# Substitutions in a nanobody designed against a Mesorhizobium phospholipase D-like protein

Target, a phospholipase D-like domain-containing protein: MDAMTAIGKVLKEAQSRLLVVDPYLDHTILTDFAAMAAEGVKIDLLADAFAPKTIATLVPAVQRWAAQYGAKRPIEARATAPRLLHDRLIVVDDAKVWTVSQSFKDLATRSPASITVSPAEVATLKSAAYSDMWATATPL

Starting binder, a 115-residue nanobody: QVQLVESGGALVQPGGSLRLSCAASGFTGEPFDMRWYRQAPGKEREWVAGMLAKTGSISYEDSVKGRFTISRDDARNTVYLQMNSLKPEDTAVYYCNVSYRRSYWGQGTQVTVSS

In silico complex, binder last:
């Protein structure tokens, strides 16, 4: 199964919230992936301030998404302080965690990637840690 | 700690109306996005309506559009769902959901539409 198809299935599982964590998150999360989520699902995008070029493409893409979809597909992007973000993962409904072997910007243009579900105990710890990090991250 | 309490669920005849409330507490006064979901027995929870704090954008799931209206009272930190022209398929437990730092859910309020 290619990584694009696998990620699409993961995004479709969400009933209320997706938290996407990727230090090099750029506009491709919106052009290639985010519309696979169901309507009403909040999409929270967490990037790292160390990658200003990728953030520069992400911000206008989020703005266009918000203008197009409004509350039907709610979205927010935030950035951590530089060099704090070390994981690439998708948190589904504040519970299940999927790790991704490459940044989303690379999945469409590079070597095959893998996506792996975390064991439940690890998922609980990661979900809590990234929810806390999200709470203190800077809105973009 | 953020807490959400839904109320207003009742038994009502088809064609009737109900107003659900979601009282939010534990916030620091910042506006928050509010969403209504519902879950019928044996089905997955589904999104019904949403309101974005920053833009005021409001959206509805297609089957309730024109019948349901979401609104808020900032003074009371309360969000409402006015449900008109109720149908048996609207029978469900209704939940409010807030995404503010993390996702918060209320306990739910039962709406039953039956003759």
């Amino acid at each position: 199964m290619d990584a694009m198809t696998a990620i699409g299935k993961v995004l479709k599982e969400a009933q209320s919230r997706l938290l996407v964590v990727d230090p090099y998150l750029d506009h491709t999360i919106l052009t290639d992936f985010a519309a696979m989520a169901a309507e009403g699902v909040k999409i929270d995008l967490l990037a790292d301030a160390f990658a200003p070029k990728t953030i520069a493409t992400l911000v206008p893409a989020v703005q266009r998404w918000a203008a197009q979809y409004g509350a039907k597909r709610p979205i927010e992007a935030r950035a951590t302080a530089p060099r704090l973000l070390h994981d690439r993962l998708i948190v589904v409904d504040d519970a299940k965690v999927w790790t991704v072997s490459q940044s989303f910007k690379d999945l469409a243009t590079r070597s095959p990637a893998s996506i792996t579900v975390s064991p439940a105990e690890v998922a609980t710890l990661k979900s809590a840690a990234y929810s806390d990090m999200w709470a203190t991250a800077t809105p973009l | 700690q953020v807490q959400l309490v839904e109320s207003g669920g009742a038994l009502v005849q088809p064609g009737g109306s109900l107003r659900l409330s979601c009282a939010a507490s534990g916030f620091t006064g910042e506006p928050f996005d509010m969403r209504w979901y519902r879950q019928a027995p044996g089905k997955e929870r589904e999104w019904v309506a949403g309101m974005l704090a920053k833009t005021g954008s409001i959206s509805y799931e297609d089957s309730v559009k024109g019948r349901f209206t979401i609104s808020r009272d900032d003074a009371r930190n309360t969000v409402y769902l006015q449900m008109n022209s109720l149908k048996p398929e609207d029978t469900a437990v209704y939940y409010c959901n807030v995404s503010y730092r993390r996702s918060y859910w209320g306990q739910g309020t039962q709406v039953t539409v039956s003759s």

The site centres on target loop residues Q15–S16, E39–V41, G70–K72, P74 and D94, alongside strand residues R17, K42 and D44 and helical residues S131, W134 and A135. The binder approaches with its CDR loops and framework residues Y37, W47, D62 and W105. Numbering is sequential along each chain, not by an antibody scheme.

All structures and outcomes here are computed, not measured. Each round modifies the current lead, initially the starting binder, and is compared with it.

## Round 1: M51Y and L52E

This CDR2 pair probably binds more loosely than the current lead, by prediction, and is dropped. Position 51 only grazes target A71 with either side chain. Binder L52 packs against target G70 and A71, whereas glutamate keeps only A71, and binder Y37 loses its packing on target S16. A carboxylate may suit this uncharged patch poorly, but the substitutions are not tested separately.

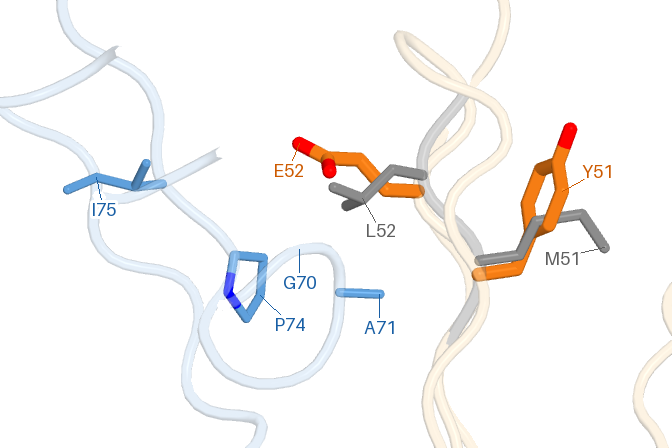
L52E and M51Y near target G70, A71, P74 and I75, with old side chains gray, new ones orange and target residues blue. These views use one predicted model apiece and draw its polar contacts as dashes; the text follows the consensus of the predictions, so the two can differ.

## Round 2: A53V

The A53V variant is predicted to bind as well as the current lead, which stays. Neither side chain at this CDR2 position makes steady contact with the target, so the added bulk apparently has nothing to engage.

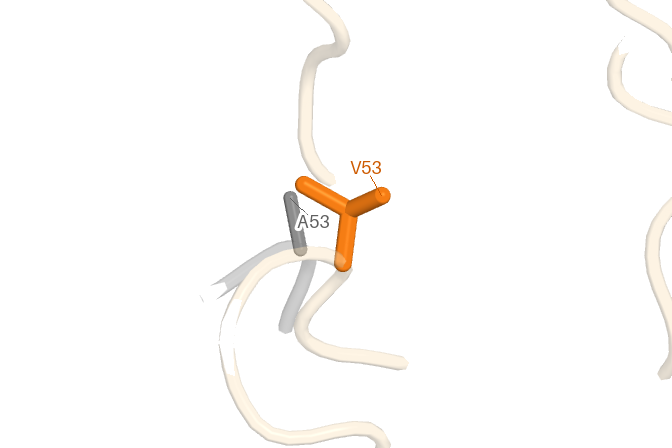
A53V, with no target residue close enough to draw.

## Round 3: S59G

With S59G in CDR2, the modelled complex seems more tightly bound, and the variant becomes the current lead. Serine packs against target A71 and K72 and hydrogen-bonds to the K72 backbone, while glycine only brushes them. Binder S57 also stops packing on target G70. These losses do not explain the gain, though glycine may relieve crowding or backbone strain.

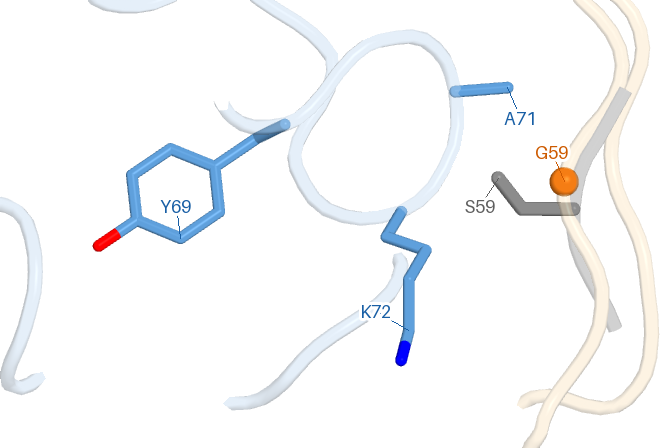
S59G beside target Y69, A71 and K72.

## Round 4: S57D

The S57D variant is a weaker predicted binder and is set aside. The CDR2 serine hydrogen-bonds to the backbone of target A71, but aspartate finds no steady contact and the binder shifts. Binder R35 leaves the backbone of target S16 and G40 for that of G70 and A71, and binder Y37 loses its backbone bond to target Q15. Unlike a hydroxyl, a carboxylate cannot donate a hydrogen bond, which may account for the disruption.

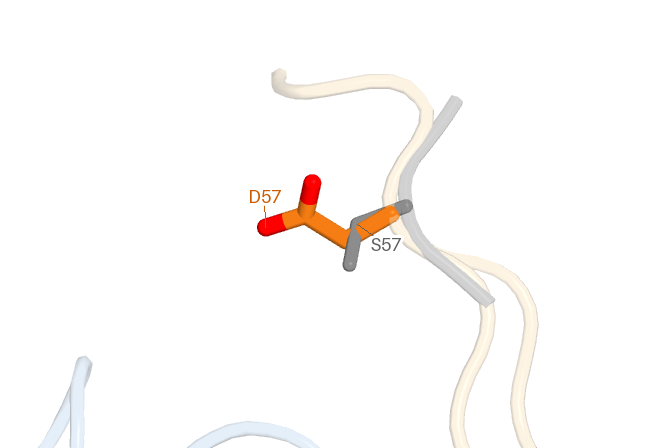
S57D, with the old binder laid onto the new pose and no target residue close enough to draw.

## Round 5: L52M

In the L52M variant, predicted recognition of the target is essentially unchanged, and leucine is kept. Both side chains pack on target A71 and P74, suggesting that either flexible hydrophobic residue serves. A new hydrogen bond from the backbone of binder R101 to target S131 brings no evident benefit.

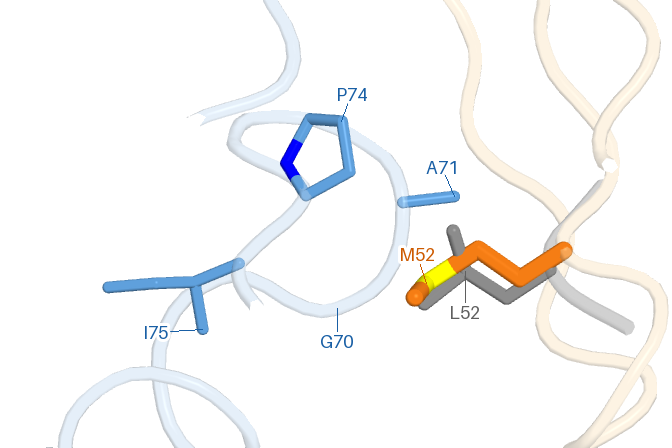
L52M near target G70, A71, P74 and I75.

## Round 6: D33W and R101M

These substitutions leave a far weaker predicted binder, with no reliable pose, and are dropped. In the lead, D33 in CDR1 forms a salt bridge with target K42, while R101 in CDR3 packs on target A135 and bonds to R17 through its backbone. The lost charges or the bulk of tryptophan could each be responsible.

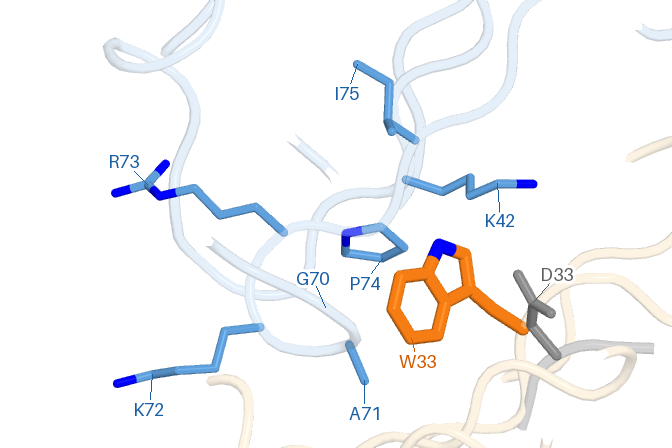
D33W laid onto the earlier pose, near target K42 and G70–I75.

## Round 7: S99Y and S103D

This CDR3 pair is predicted to bind more tightly and becomes the current lead. Binder S99 hardly reaches target K42, whereas tyrosine packs against R17 and K42 and hydrogen-bonds to R17. An aromatic ring is well suited to lying along such long, basic side chains.

Binder D103 keeps the hydrogen bond to target S16, but loses a backbone bond to D94 and brings like charge near it. Binder Y37 loses its bond to the target G40 backbone, and binder R101 its packing on target A135. Tyrosine is the more plausible source of the gain, but neither substitution is isolated.

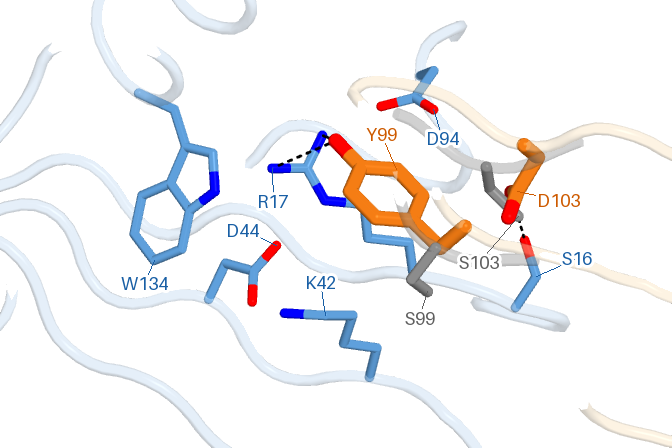
S103D and S99Y among target S16, R17, K42, D44, D94 and W134.

## Round 8: S57F and Y99F

This variant is predicted to be a far worse binder and is discarded. It cannot be placed on the target with confidence. Both substitutions remove hydroxyls from hydrogen-bonding residues: binder S57 bonds to the target A71 backbone, and binder Y99 to target R17. Either loss, or the new ring at 57, may be the cause.

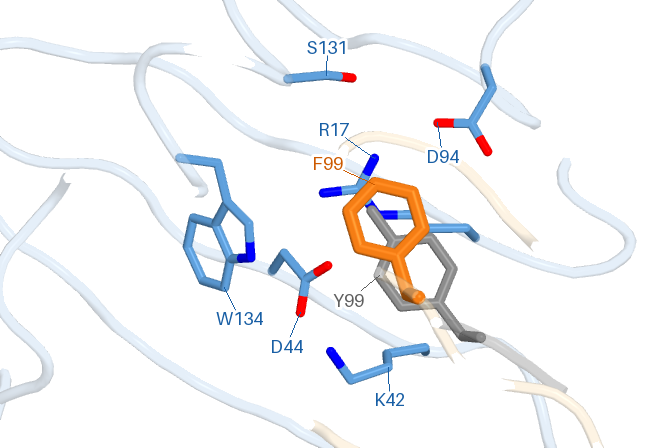
Y99F near target R17, K42, D44, D94, S131 and W134.

## Round 9: S57D

With S57D, now on the lead carrying Y99 and D103, the modelled complex seems more loosely bound, so serine stays. Aspartate only skims target G70 and A71 and loses the bond to the A71 backbone. The same result in two backgrounds suggests that this bond matters, or that charge is unwelcome here.

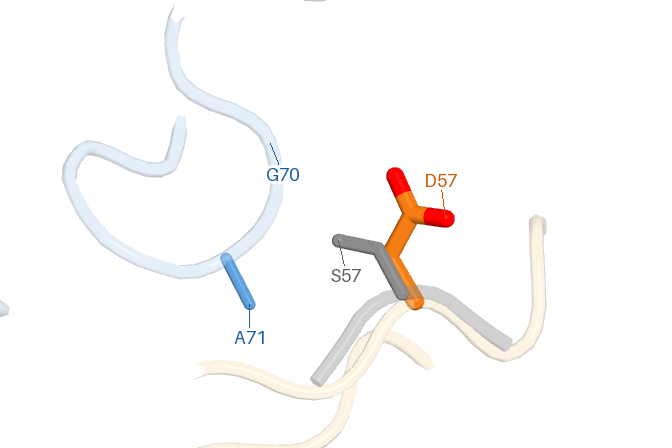
S57D beside target G70 and A71.

## Round 10: S57A and G59R

This double variant is a much weaker predicted binder, lacking a dependable pose, and is dropped. Alanine cannot supply the serine hydroxyl that bonds to the target A71 backbone. Arginine adds bulk and positive charge where glycine sits beside target A71 and K72, so crowding or repulsion may contribute.

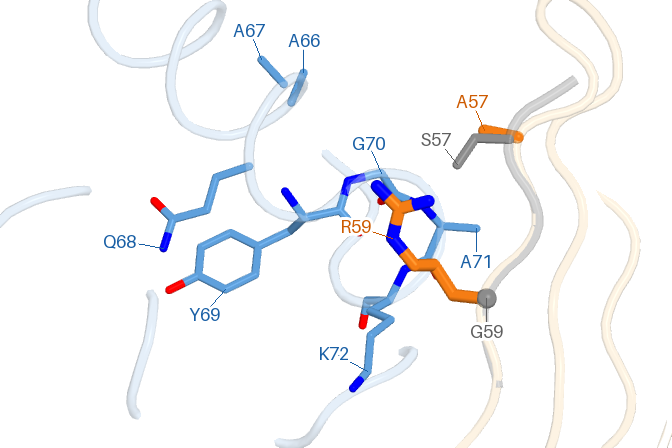
G59R and S57A laid onto the earlier pose, beside target A66–K72.

## Round 11: S57G and Y99E

In this variant, predicted recognition is far poorer, and the lead is retained. Binder G57 loses the bond to the target A71 backbone. Binder E99 still packs on target R17 and forms salt bridges with R17 and K42, but loses the packing on K42 and lies near the like-charged D44.

Binder Y37 regains its bond to the target G40 backbone, and binder R101 its packing on target A135. The added contacts apparently fail to offset the cost, which may arise at either position.

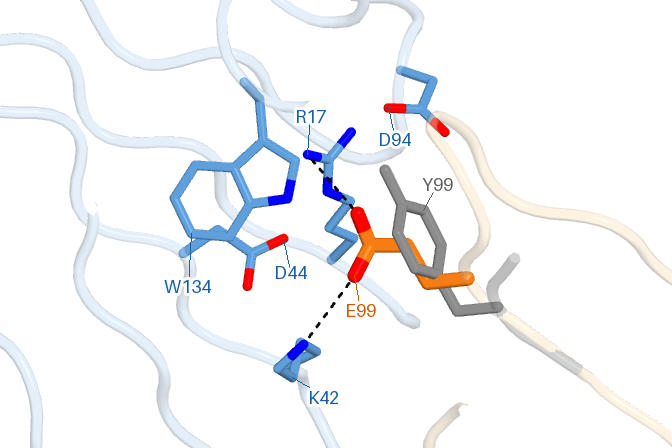
Y99E among target R17, K42, D44, D94 and W134.

## Round 12: R35G

R35G leaves a far weaker predicted binder with no reliable pose, and arginine is kept. This CDR1 residue packs on target S16 and hydrogen-bonds to the backbone of S16 and G40. Its long side chain and guanidinium donors seem to tie two target loops to the binder, which glycine cannot do.

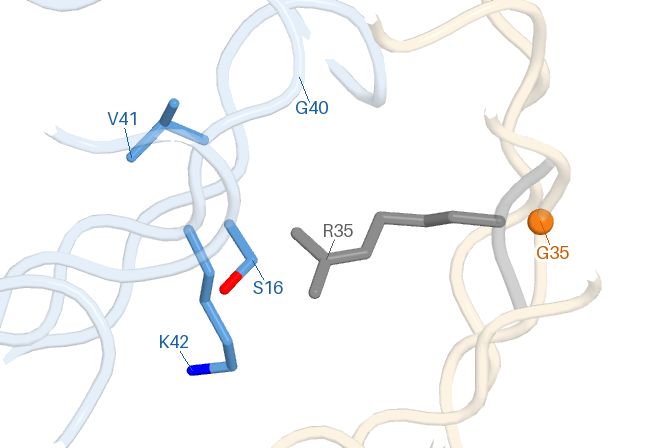
R35G laid onto the earlier pose, near target S16, G40, V41 and K42.

## Round 13: D33S and I58F

This pair is predicted to bind far more loosely, yields no trustworthy pose, and is dropped. In the current lead, binder D33 only grazes target K42, and I58 in CDR2 only grazes target A71. Such light contacts do not explain the result.

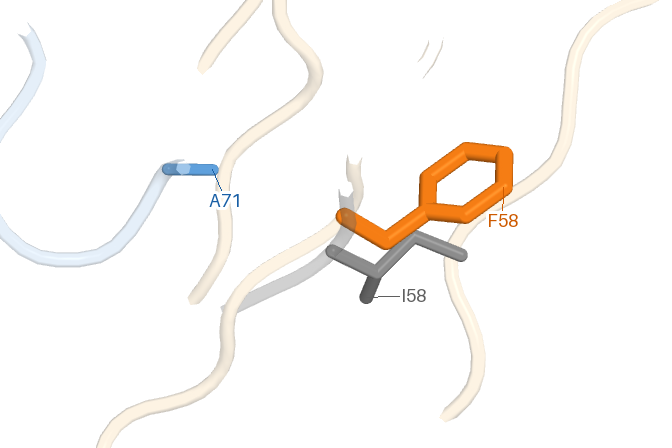
I58F near target A71.

## Round 14: I58T

The I58T variant is predicted to be as good a binder as the current lead, which stays. Threonine, like isoleucine, is branched near the backbone and makes only marginal contact with target A71. A hydrophobic side chain does not appear essential here.

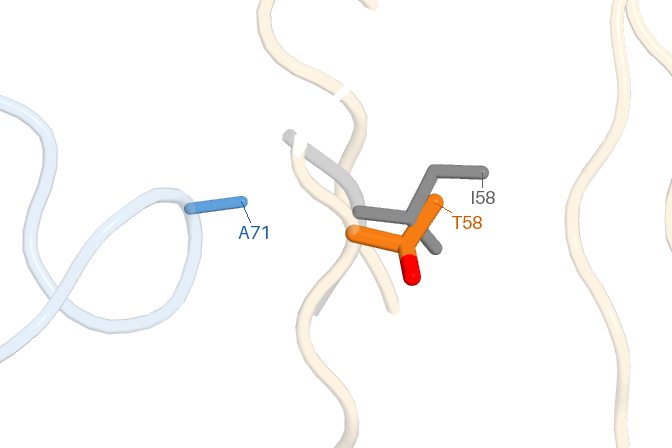
I58T near target A71.

## Round 15: G50L and G59N

With these CDR2 substitutions, the modelled complex seems far more loosely bound, and both glycines are kept. No convincing pose emerges. Binder G50 lightly touches target A71, and G59 both A71 and K72. Added side chains may obstruct this close approach or distort CDR2, though the two positions cannot be separated.

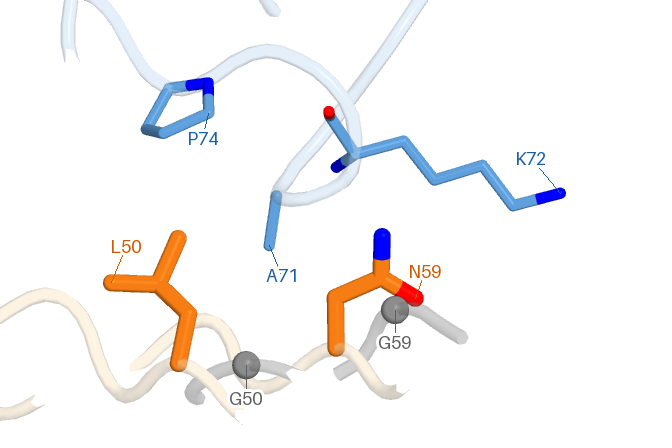
G59N and G50L near target A71, K72 and P74.

## Round 16: R101Y and D103N

This CDR3 variant is a weaker predicted binder and is not kept. Binder Y101 packs on target A135, where arginine only brushes S131 and A135. Binder N103 retains the bond to target S16 and replaces the like-charge approach to D94 with side-chain and backbone hydrogen bonds. Binder S57 also packs on target G70 again. The contacts look improved and do not account for the outcome.

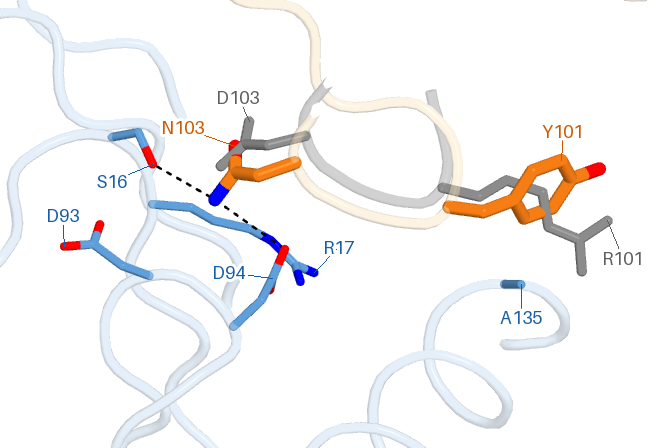
D103N and R101Y near target S16, R17, D93, D94 and A135.

## Round 17: R35S

In the R35S variant, predicted recognition is far poorer, with no dependable pose, and arginine stays. Serine can donate a hydrogen bond but is probably too short to reach the backbone of target S16 and G40. Together with R35G, this suggests that the position needs reach as well as polarity.

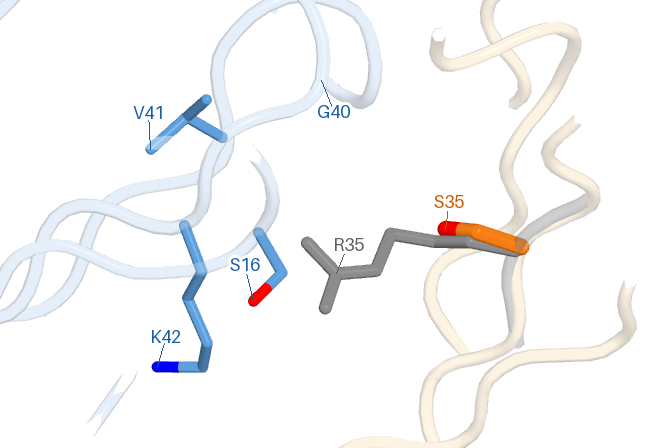
R35S laid onto the earlier pose, near target S16, G40, V41 and K42.

## The final design

The best design carries S59G, S99Y and S103D. It is predicted to bind far better than the starting nanobody, with moderate confidence in the modelled interface.

Final sequence: QVQLVESGGALVQPGGSLRLSCAASGFTGEPFDMRWYRQAPGKEREWVAGMLAKTGSIGYEDSVKGRFTISRDDARNTVYLQMNSLKPEDTAVYYCNVYYRRDYWGQGTQVTVSS

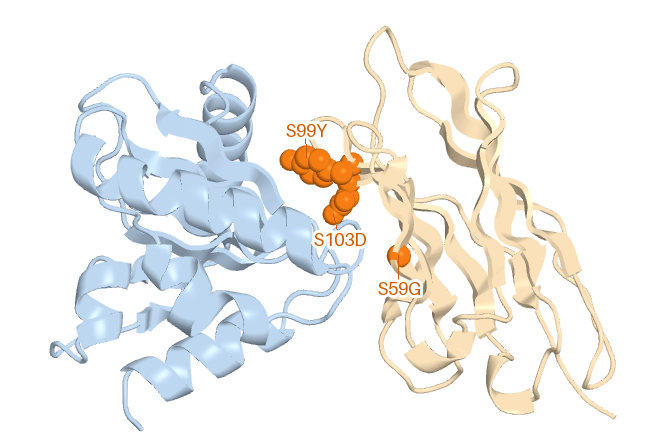
The final complex, with the target pale blue, the binder pale orange and side chains that differ from the start as orange spheres.

## What the target wants from a binder

The predictions favor hydrogen bonds to the target's exposed loop backbone: a long arginine at binder position 35 for S16 and G40, and a small hydroxyl at 57 for A71. Every variant replacing either residue fares worse, although several also carry another substitution.

Against the target's G70–P74 loop, they favor glycine at binder position 59 and leucine or methionine at 52. In CDR3, they favor Y99 on target R17 and K42, paired with D103 bonding to target S16. Binder positions 53 and 58 tolerate the conservative changes tried.

The framework, never varied here, supplies the remaining contacts. Binder Y37 and E44 hydrogen-bond to target Q15, Y37 and W105 pack on S16, W47 packs on E39, G40 and K72, and D62 forms a salt bridge with K72.

The predictions argue against shortening binder R35 or placing aspartate at 57 and, less firmly, against charge at 52 or bulk at 50 and 59. Extra salt bridges and hydrogen bonds do not by themselves ensure better predicted binding.